# A helical minibinder against an archaeal HTH OST-type domain

## The starting design

The starting design is a 94-residue, three-helix minibinder. Its target is an HTH OST-type domain-containing protein from a Candidatus Bathyarchaeota archaeon, and the sequence may represent a single domain of it.

Target: MIGAYAIQAALADGATSTFLSYQRAVQPALPSAPSFEELQRATFRDMVKEAYKALKAEGVKDRQMCDGQIFMWLHDAYGFKASRADFKRMLIRAAEEDPEIQVSRDRSGILYVKVRSR

Starting design: DDDDDFVEELLKDLEEFYEALKNADDEEARRIEVKYFRKFQRKFSKKFDEIRKMLKSATSKKERRKIRRLYRRLERNFPFFVRMFLRILFARRR

The predicted pose of the binder on its target:
Amino acid sequence: MIGAYAIQAALADGATSTFLSYQRAVQPALPSAPSFEELQRATFRDMVKEAYKALKAEGVKDRQMCDGQIFMWLHDAYGFKASRADFKRMLIRAAEEDPEIQVSRDRSGILYVKVRSR
Amino acid sequence: DDDDDFVEELLKDLEEFYEALKNADDEEARRIEVKYFRKFQRKFSKKFDEIRKMLKSATSKKERRKIRRLYRRLERNFPFFVRMFLRILFARRR
């Protein structure tokens, strides 16, 4: 929620054009143009990291940081919806795409998520 | 339900924004960016107003709790869409 509050406050003044110009100016150049689907996946990876941080702050241990916990947090926080199977695939892909996200599977097929700072 | 339809509509608008920017020159792109961002602001503002009206007309504590939860979810969704919007903006910046 950081930045989100500040963004809402800034835009309440109708300073949309100024805000967008500033954001354009401070953002780093991308090496290539990503597809819309790639942008959606990047946003999902951000949401996973946010959920992990929030659950850790609430006292959830690494042994309890399963795909179900992450999903329930995202559902409660954002109304996020996906089948359990789709969510697992999204997590596996997120870990493949981002070295900060680690996913492991136990014998029952439950996925456990760890987010590491580099 | 109604929250799912709202989010689906916004995601479709984001994809339209993405496609419109791909075909625009820099001057047109600036107009498209402002147009779509204001469109998202208006849709969120309208939805917030609808939820506030629902809260004023609610008659039970259980109903009010449910409506407050919807309000908090909407508050969180706005920065999510702003973040997605900015990612689209950066994708065009070449």

The binder's first helix lies against target Phe36, and its second against the stretch from target Leu11 to Arg24. The third helix runs from around target Tyr78, past Thr43 and Asp46, to Gln23 and Gln27. All structures and binding outcomes here come from computation rather than experiment. Swapped residues always belong to the binder, and the partners they touch belong to the target.

## The target helix from Ser17 to Gln23

The first step swaps valine 34 to threonine, where the valine rests on target Ser17. Compared with the starting design, the predicted result is worse. The variant has no reliable bound pose. Threonine is shaped much like valine but trades a methyl for a hydroxyl, so this spot may prefer a nonpolar surface.

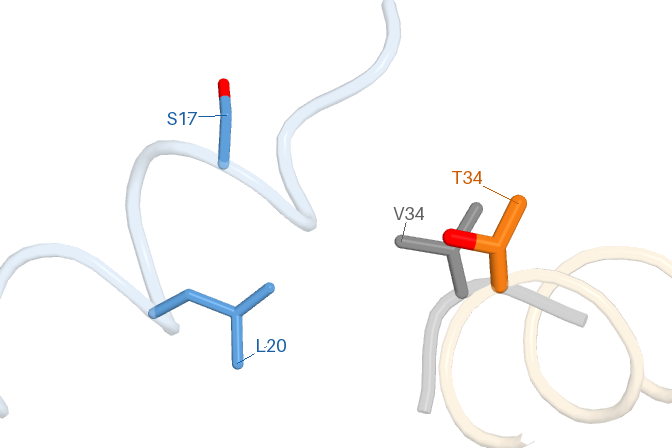
Valine 34 to threonine near target Ser17 and Leu20, with the old side chain gray, the new one orange and target residues blue. Throughout, dashed lines are the polar contacts of just the one model drawn; the description keeps to bonds found in a majority of the models.

Leu86, on the third helix, lies against target Gln23. Swapping leucine 86 to valine leaves a binder that is predicted to be weaker. Its position on the target becomes uncertain. Valine is shorter and less suited to a helix, and may fail to reach Gln23.

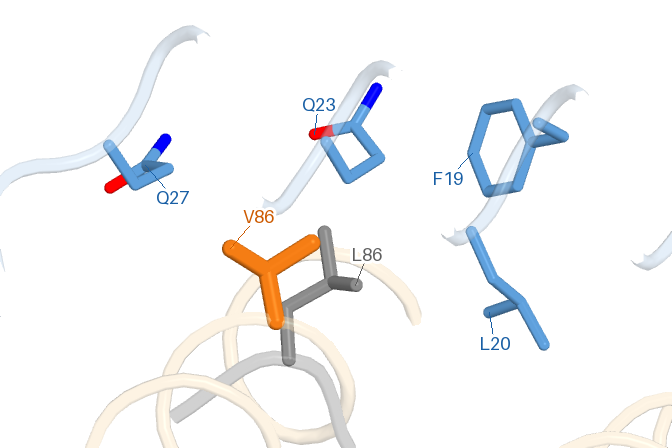
Leucine 86 to valine, with target Phe19, Leu20, Gln23 and Gln27.

Next comes phenylalanine 85 to methionine, replacing a ring that touches target Leu20. The binder bearing this swap is predicted to underperform the best design so far, still the starting one. No dependable pose emerges. Methionine is also hydrophobic, but its flexible chain probably gives Leu20 a less firm surface than the ring does.

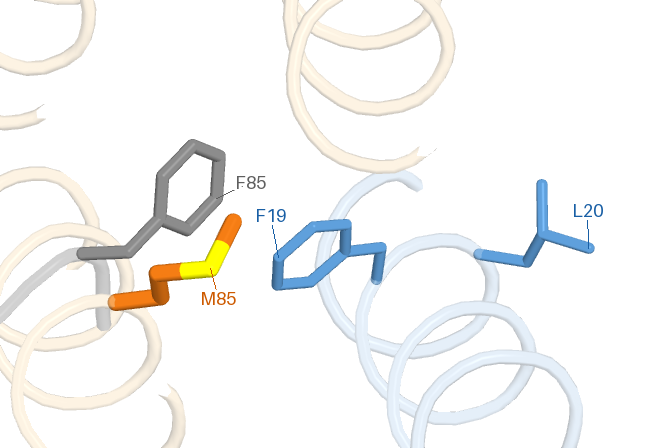
Phenylalanine 85 to methionine beside target Phe19 and Leu20.

The following step pairs glutamate 75 to arginine with leucine 86 to aspartate. Glu75 has no lasting partner, while Leu86 meets target Gln23. Modelled engagement of the target wanes, and the binder cannot be placed with confidence. A short, charged residue at 86 would repeat valine's loss of reach, although the charge reversal at 75 may also contribute.

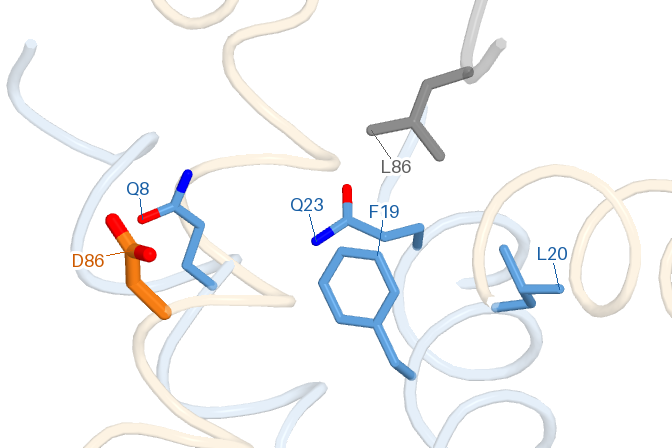
Leucine 86 to aspartate, overlaid on the earlier design's pose, with target Phe19, Leu20 and Gln23.

## The Phe36 patch and the edge from Gln23 to Gln27

On the first helix, the swap is leucine 11 to tryptophan, at a residue that only grazes target Phe36. The computed comparison with the best design so far comes out better, and the swap is kept. Trp11 lies against both Phe36 and Gln40, and binder Arg83 gains a contact with target Met1. The large indole ring probably covers surface that leucine could hardly reach.

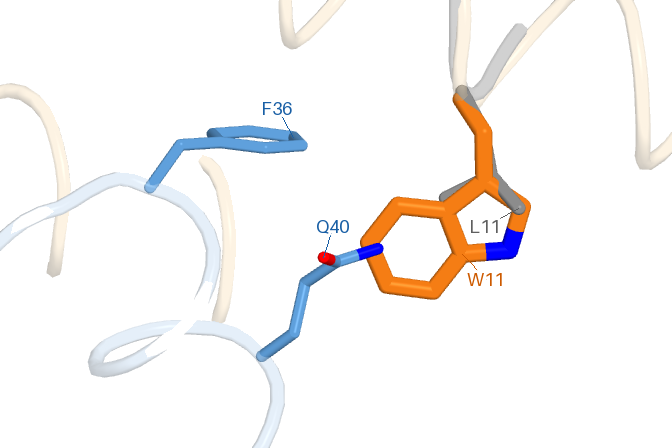
Leucine 11 to tryptophan next to target Phe36 and Gln40.

Leucine 14 to tryptophan is then combined with phenylalanine 90 to asparagine. Leu14 touches target Phe36, and Phe90 spans Gln23 and Gln27. The pair leaves a far weaker binder in the prediction, without a credible pose. Another tryptophan may crowd the Phe36 patch, or asparagine may cover too little of the glutamines; this step cannot separate the two.

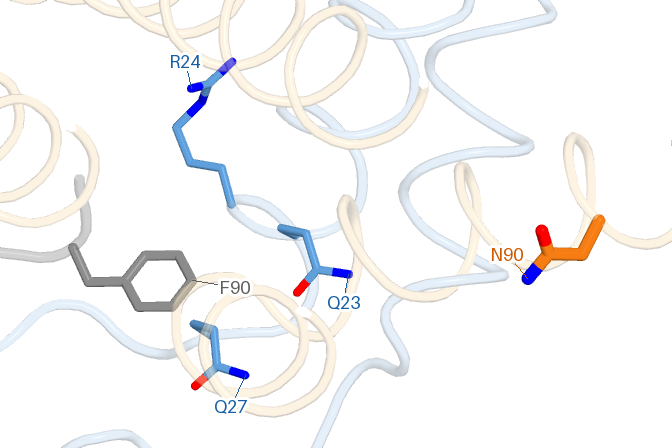
Phenylalanine 90 to asparagine, overlaid on the earlier design's pose, with target Gln23, Arg24 and Gln27.

The swap of arginine 30 to lysine concerns a residue that leans on target Arg24 despite their shared positive charge. The binder bearing it is predicted to perform about like the best design so far, which stays in place. Lys30 has no persistent partner. Lost packing and relieved repulsion may cancel, or the contact may simply matter little.

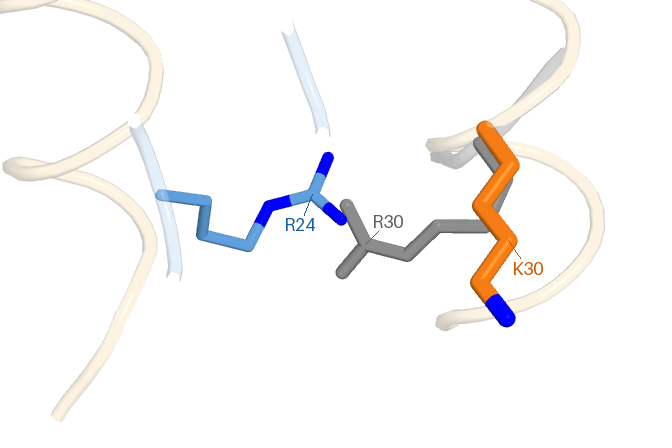
Arginine 30 to lysine near target Arg24.

The next step changes tryptophan 11 to glutamine, replacing the ring on target Phe36 and Gln40. Predicted engagement falls sharply, and no trustworthy pose remains. With tryptophan ahead of leucine and glutamine well behind tryptophan, this position appears to reward a large, mostly nonpolar side chain.

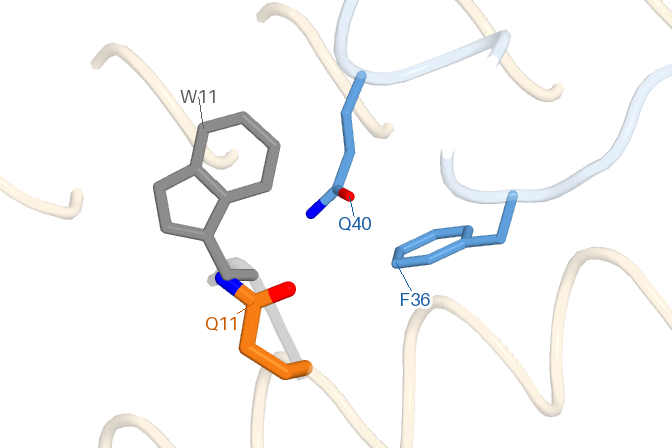
Tryptophan 11 to glutamine, with target Phe36 and Gln40.

Glutamate 15 to lysine arrives together with glutamate 33 to aspartate. Glu15 rests on target Phe36, and Glu33 forms a salt bridge with Arg24. The pair is computed to be better than the best design so far, and both swaps carry forward. Lys15 still touches Phe36 and Asp33 still pairs with Arg24, so the contacts do not explain the gain. A positive charge at 15 might suit nearby target Glu37, but neither swap is tested alone.

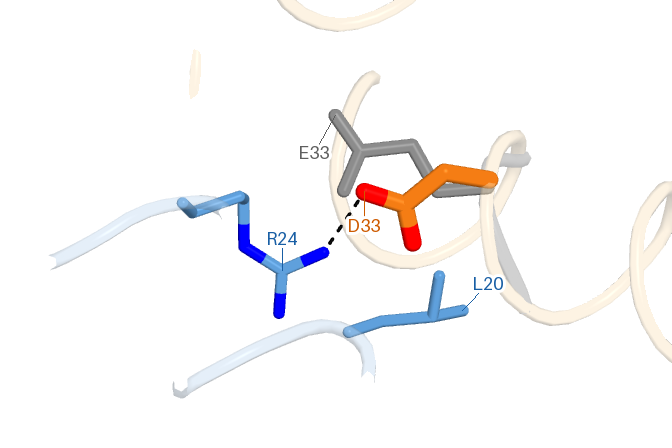
Glutamate 33 to aspartate beside target Leu20 and Arg24.

Phe90, lying across target Gln23 and Gln27, now changes by itself. Phenylalanine 90 to glutamate leaves the binder weaker by prediction. Glu90 only brushes Gln27, and binder Leu89 loses its contact with target Arg24, although binder Arg83 gains a salt bridge with Asp46. The glutamines probably pack better against a broad ring than against a polar side chain, which would also fit the asparagine variant.

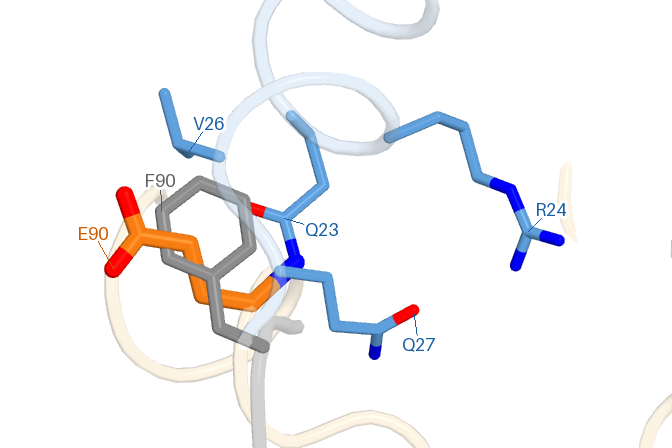
Phenylalanine 90 to glutamate, with target Gln23, Arg24, Val26 and Gln27.

## The binder's third helix and tail

This step joins arginine 87 to asparagine with arginine 93 to glycine. Arg87 touches target Ala42, hydrogen-bonds to Thr43 and forms a salt bridge with Asp46. Arg93, in the tail, lies against target Arg24 and hydrogen-bonds to its backbone. The binder bearing both swaps is expected to underperform the best design so far. Asn87 merely skims Leu39 and Thr43, and Gly93 skims Ala33. Both replacements lack arginine's reach and charge, so either could account for the decline.

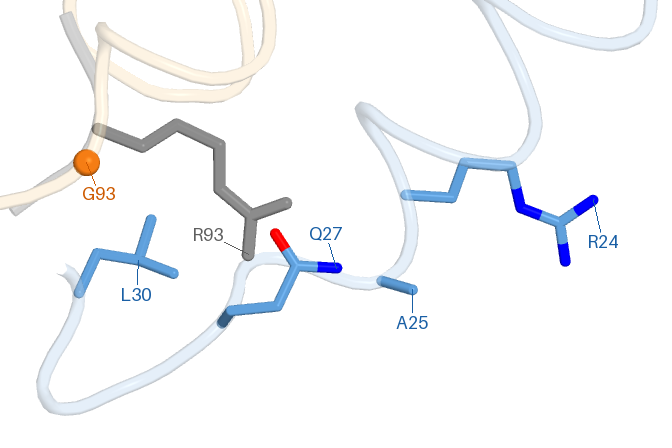
Arginine 93 to glycine near target Arg24, Ala25, Gln27 and Leu30.

Arginine 76 to methionine is paired with alanine 91 to phenylalanine. Arg76 lies along target Ala77 and Tyr78, while Ala91 sits against Pro34 and Leu39. Computed engagement drops steeply, and the binder finds no well-defined placement. A ring may not fit where alanine's methyl does, and the loss of arginine's charged tip could add to the cost.

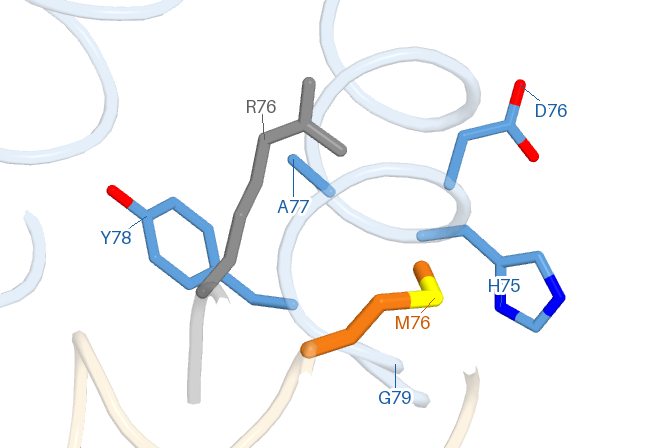
Arginine 76 to methionine beside the target stretch from His75 to Gly79.

The next swap is arginine 73 to phenylalanine. Arg73 hydrogen-bonds to the backbone of target His75 and Asp76 and rests on Tyr78 and Gly79. Against the best design so far, the prediction is far worse, with no convincing pose. Backbone carbonyls near the end of a helix welcome a positive hydrogen-bond donor, and phenylalanine's inability to fill that role is the likely cause.

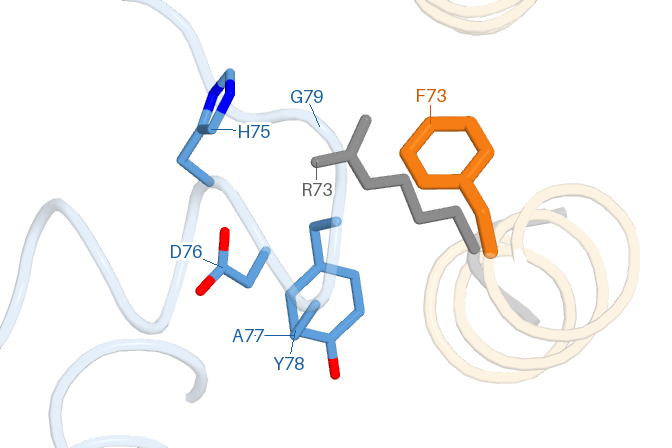
Arginine 73 to phenylalanine, with target His75, Asp76, Ala77, Tyr78 and Gly79.

Arginine 76 to tyrosine then accompanies methionine 84 to leucine. Arg76 contacts target Ala77 and Tyr78, and Met84 reaches among Phe36, Leu39 and Gln40. These swaps leave a binder predicted to be much weaker, and its pose is unresolved. Branched leucine may fit poorly where flexible methionine lies. Both variants lacking Arg76 fare badly, but each carries a second swap, so the arginine's own importance remains uncertain.

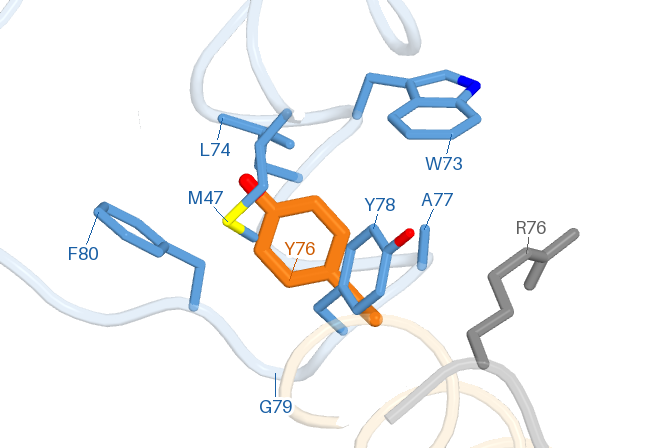
Arginine 76 to tyrosine, overlaid on the earlier design's pose, with target Met47, Ala77, Tyr78 and Gly79.

Phenylalanine 80 to arginine comes with arginine 94 to glutamine. At this stage Phe80 touches target Met47 and Tyr78, while Arg94 makes only glancing contact with Ala29, Leu30 and Pro31. The binder bearing the pair is predicted to outperform the best design so far and replaces it. Arg80 meets Thr43 as well as Met47 and Tyr78, and Gln94 has no regular partner. Arginine's flexible hydrocarbon stem may fit this patch better than a rigid ring, though removing a charge from the tail could also help.

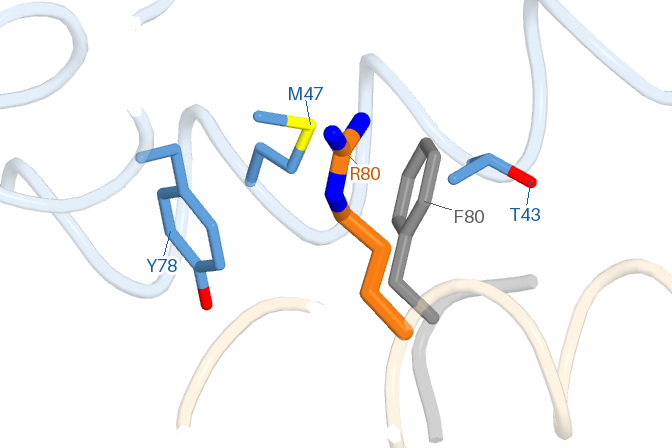
Phenylalanine 80 to arginine among target Thr43, Met47 and Tyr78.

The following step makes two swaps, leucine 10 to isoleucine and arginine 80 to leucine. Leu10 has no stable target contact, and Arg80 lies on Thr43, Met47 and Tyr78. Modelled engagement intensifies, and both swaps are retained. Ile10 likewise has no steady partner, Leu80 keeps the arginine's partners, and binder Val82 loses its contact with target Ile7. Leucine may supply similar aliphatic packing without bringing a charge to a largely nonpolar patch, but an indirect effect of Ile10 cannot be excluded.

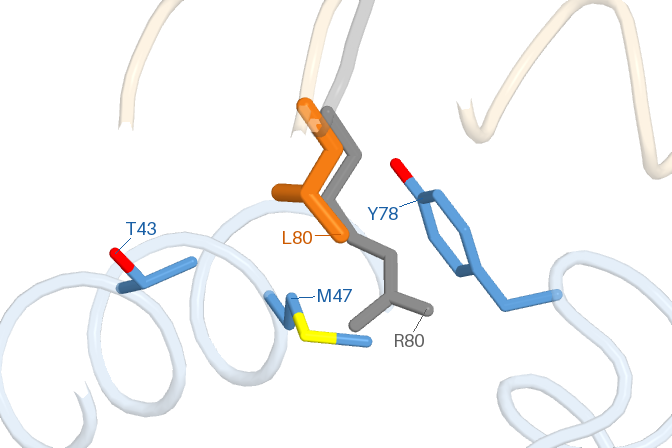
Arginine 80 to leucine, with target Thr43, Met47 and Tyr78.

## The target loops at Pro34 and Gly79, and a binder loop

Tyrosine 18 to histidine is combined with leucine 80 to arginine. Tyr18 hydrogen-bonds to the backbone of target Pro34 and covers Ser35, Phe36 and Leu39, while Leu80 sits on Thr43, Met47 and Tyr78. The computed result is worse than the best design so far. His18 keeps the hydrogen bond but no longer reaches Leu39, and Arg80 keeps the same partners. Binder Leu89 gains target Leu20, but binder Lys15, Gln41 and Phe78 lose their links to target Glu37, Leu11 and Gln8, respectively. The smaller ring, the returning charge, or both may loosen the fit.

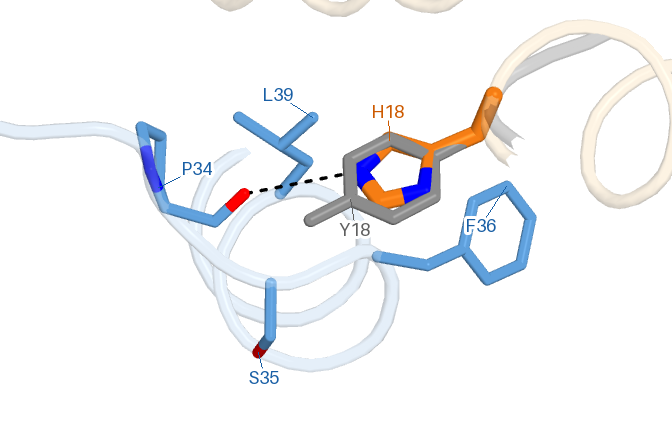
Tyrosine 18 to histidine beside target Pro34, Ser35, Phe36 and Leu39.

Arginine 73 to phenylalanine is tried on this newer background, where Arg73 still bonds to the backbone of target His75 and Asp76 and touches Tyr78 and Gly79. The swap leaves a weaker predicted binder. This time a pose persists, with Phe73 against Ala77, Tyr78 and Gly79 but without the hydrogen bonds. Binder Asn77 also loses its bond to the backbone of target Tyr78, and binder Phe78 loses Gln8, while binder Phe37 gains Phe19. Packing alone seems unable to replace the polar anchor.

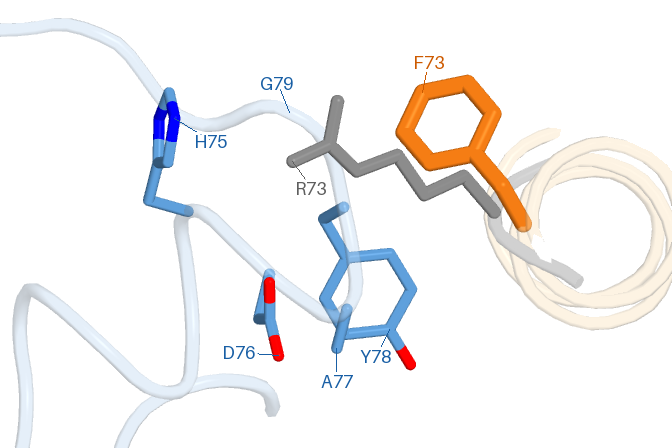
Arginine 73 to phenylalanine next to target His75, Asp76, Ala77, Tyr78 and Gly79.

The swap of aspartate 25 to lysine falls in a binder loop with no lasting target contact. The binder bearing it is expected to perform much like the best design so far, and the swap is not kept. Lys25 also lacks a partner, which probably explains why reversing the charge matters so little.

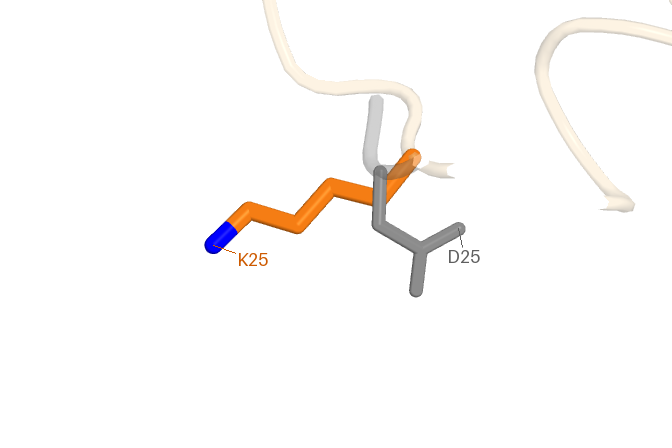
Aspartate 25 to lysine, with no target residue close enough to be drawn.

## What the target wants from a binder

The best design overall carries Ile10, Trp11, Lys15, Asp33, Leu80 and Gln94. It is predicted to bind far better than the starting design, with a confidently modelled interface.

Final design: DDDDDFVEEIWKDLKEFYEALKNADDEEARRIDVKYFRKFQRKFSKKFDEIRKMLKSATSKKERRKIRRLYRRLERNFPLFVRMFLRILFARRQ

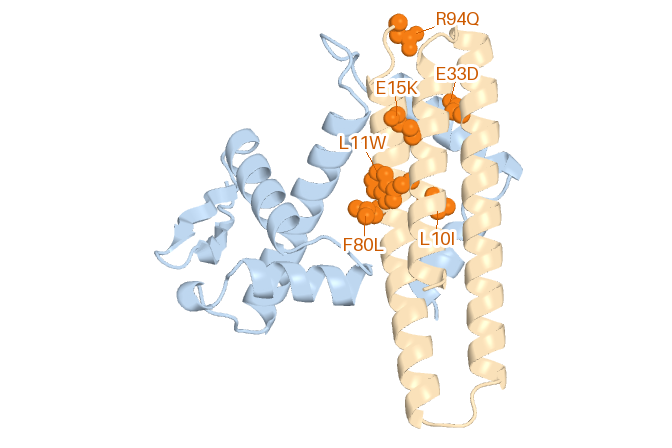
The whole final complex, with the target pale blue, the binder pale orange and side chains that differ from the start as orange spheres.

The predictions favor broad nonpolar cover around target Phe36. The clearest support is for tryptophan at binder position 11, with Leu14, Tyr18 and Met84 completing the patch. Along the target helix from Ser17 to Gln23 and on to Gln27, they favor valine at 34, aromatic rings at 85 and 90, and leucine at 86. Against target Thr43, Met47 and Tyr78, leucine at 80 is the preferred choice, although it was only compared alongside other swaps.

Among polar contacts, the predictions most clearly favor arginine at 73, bonded to the backbone of target His75 and Asp76. The final model also matches target charges, with binder Arg83 and Arg87 at Asp46, Lys15 at Glu37, Asp33 at Arg24 and Asp4 at Lys81, though none of these pairs is tested in isolation. Binder positions 25 and 30 appear tolerant of the swaps tried.

The predictions disfavor polar replacements at binder positions 11, 34 and 90, a shorter side chain at 86, methionine at 85 and a nonpolar ring at 73. Paired swaps suggest, less firmly, avoiding extra bulk at 14 and 91, a smaller ring at 18, and the replacement of Arg76, Met84 or Arg87.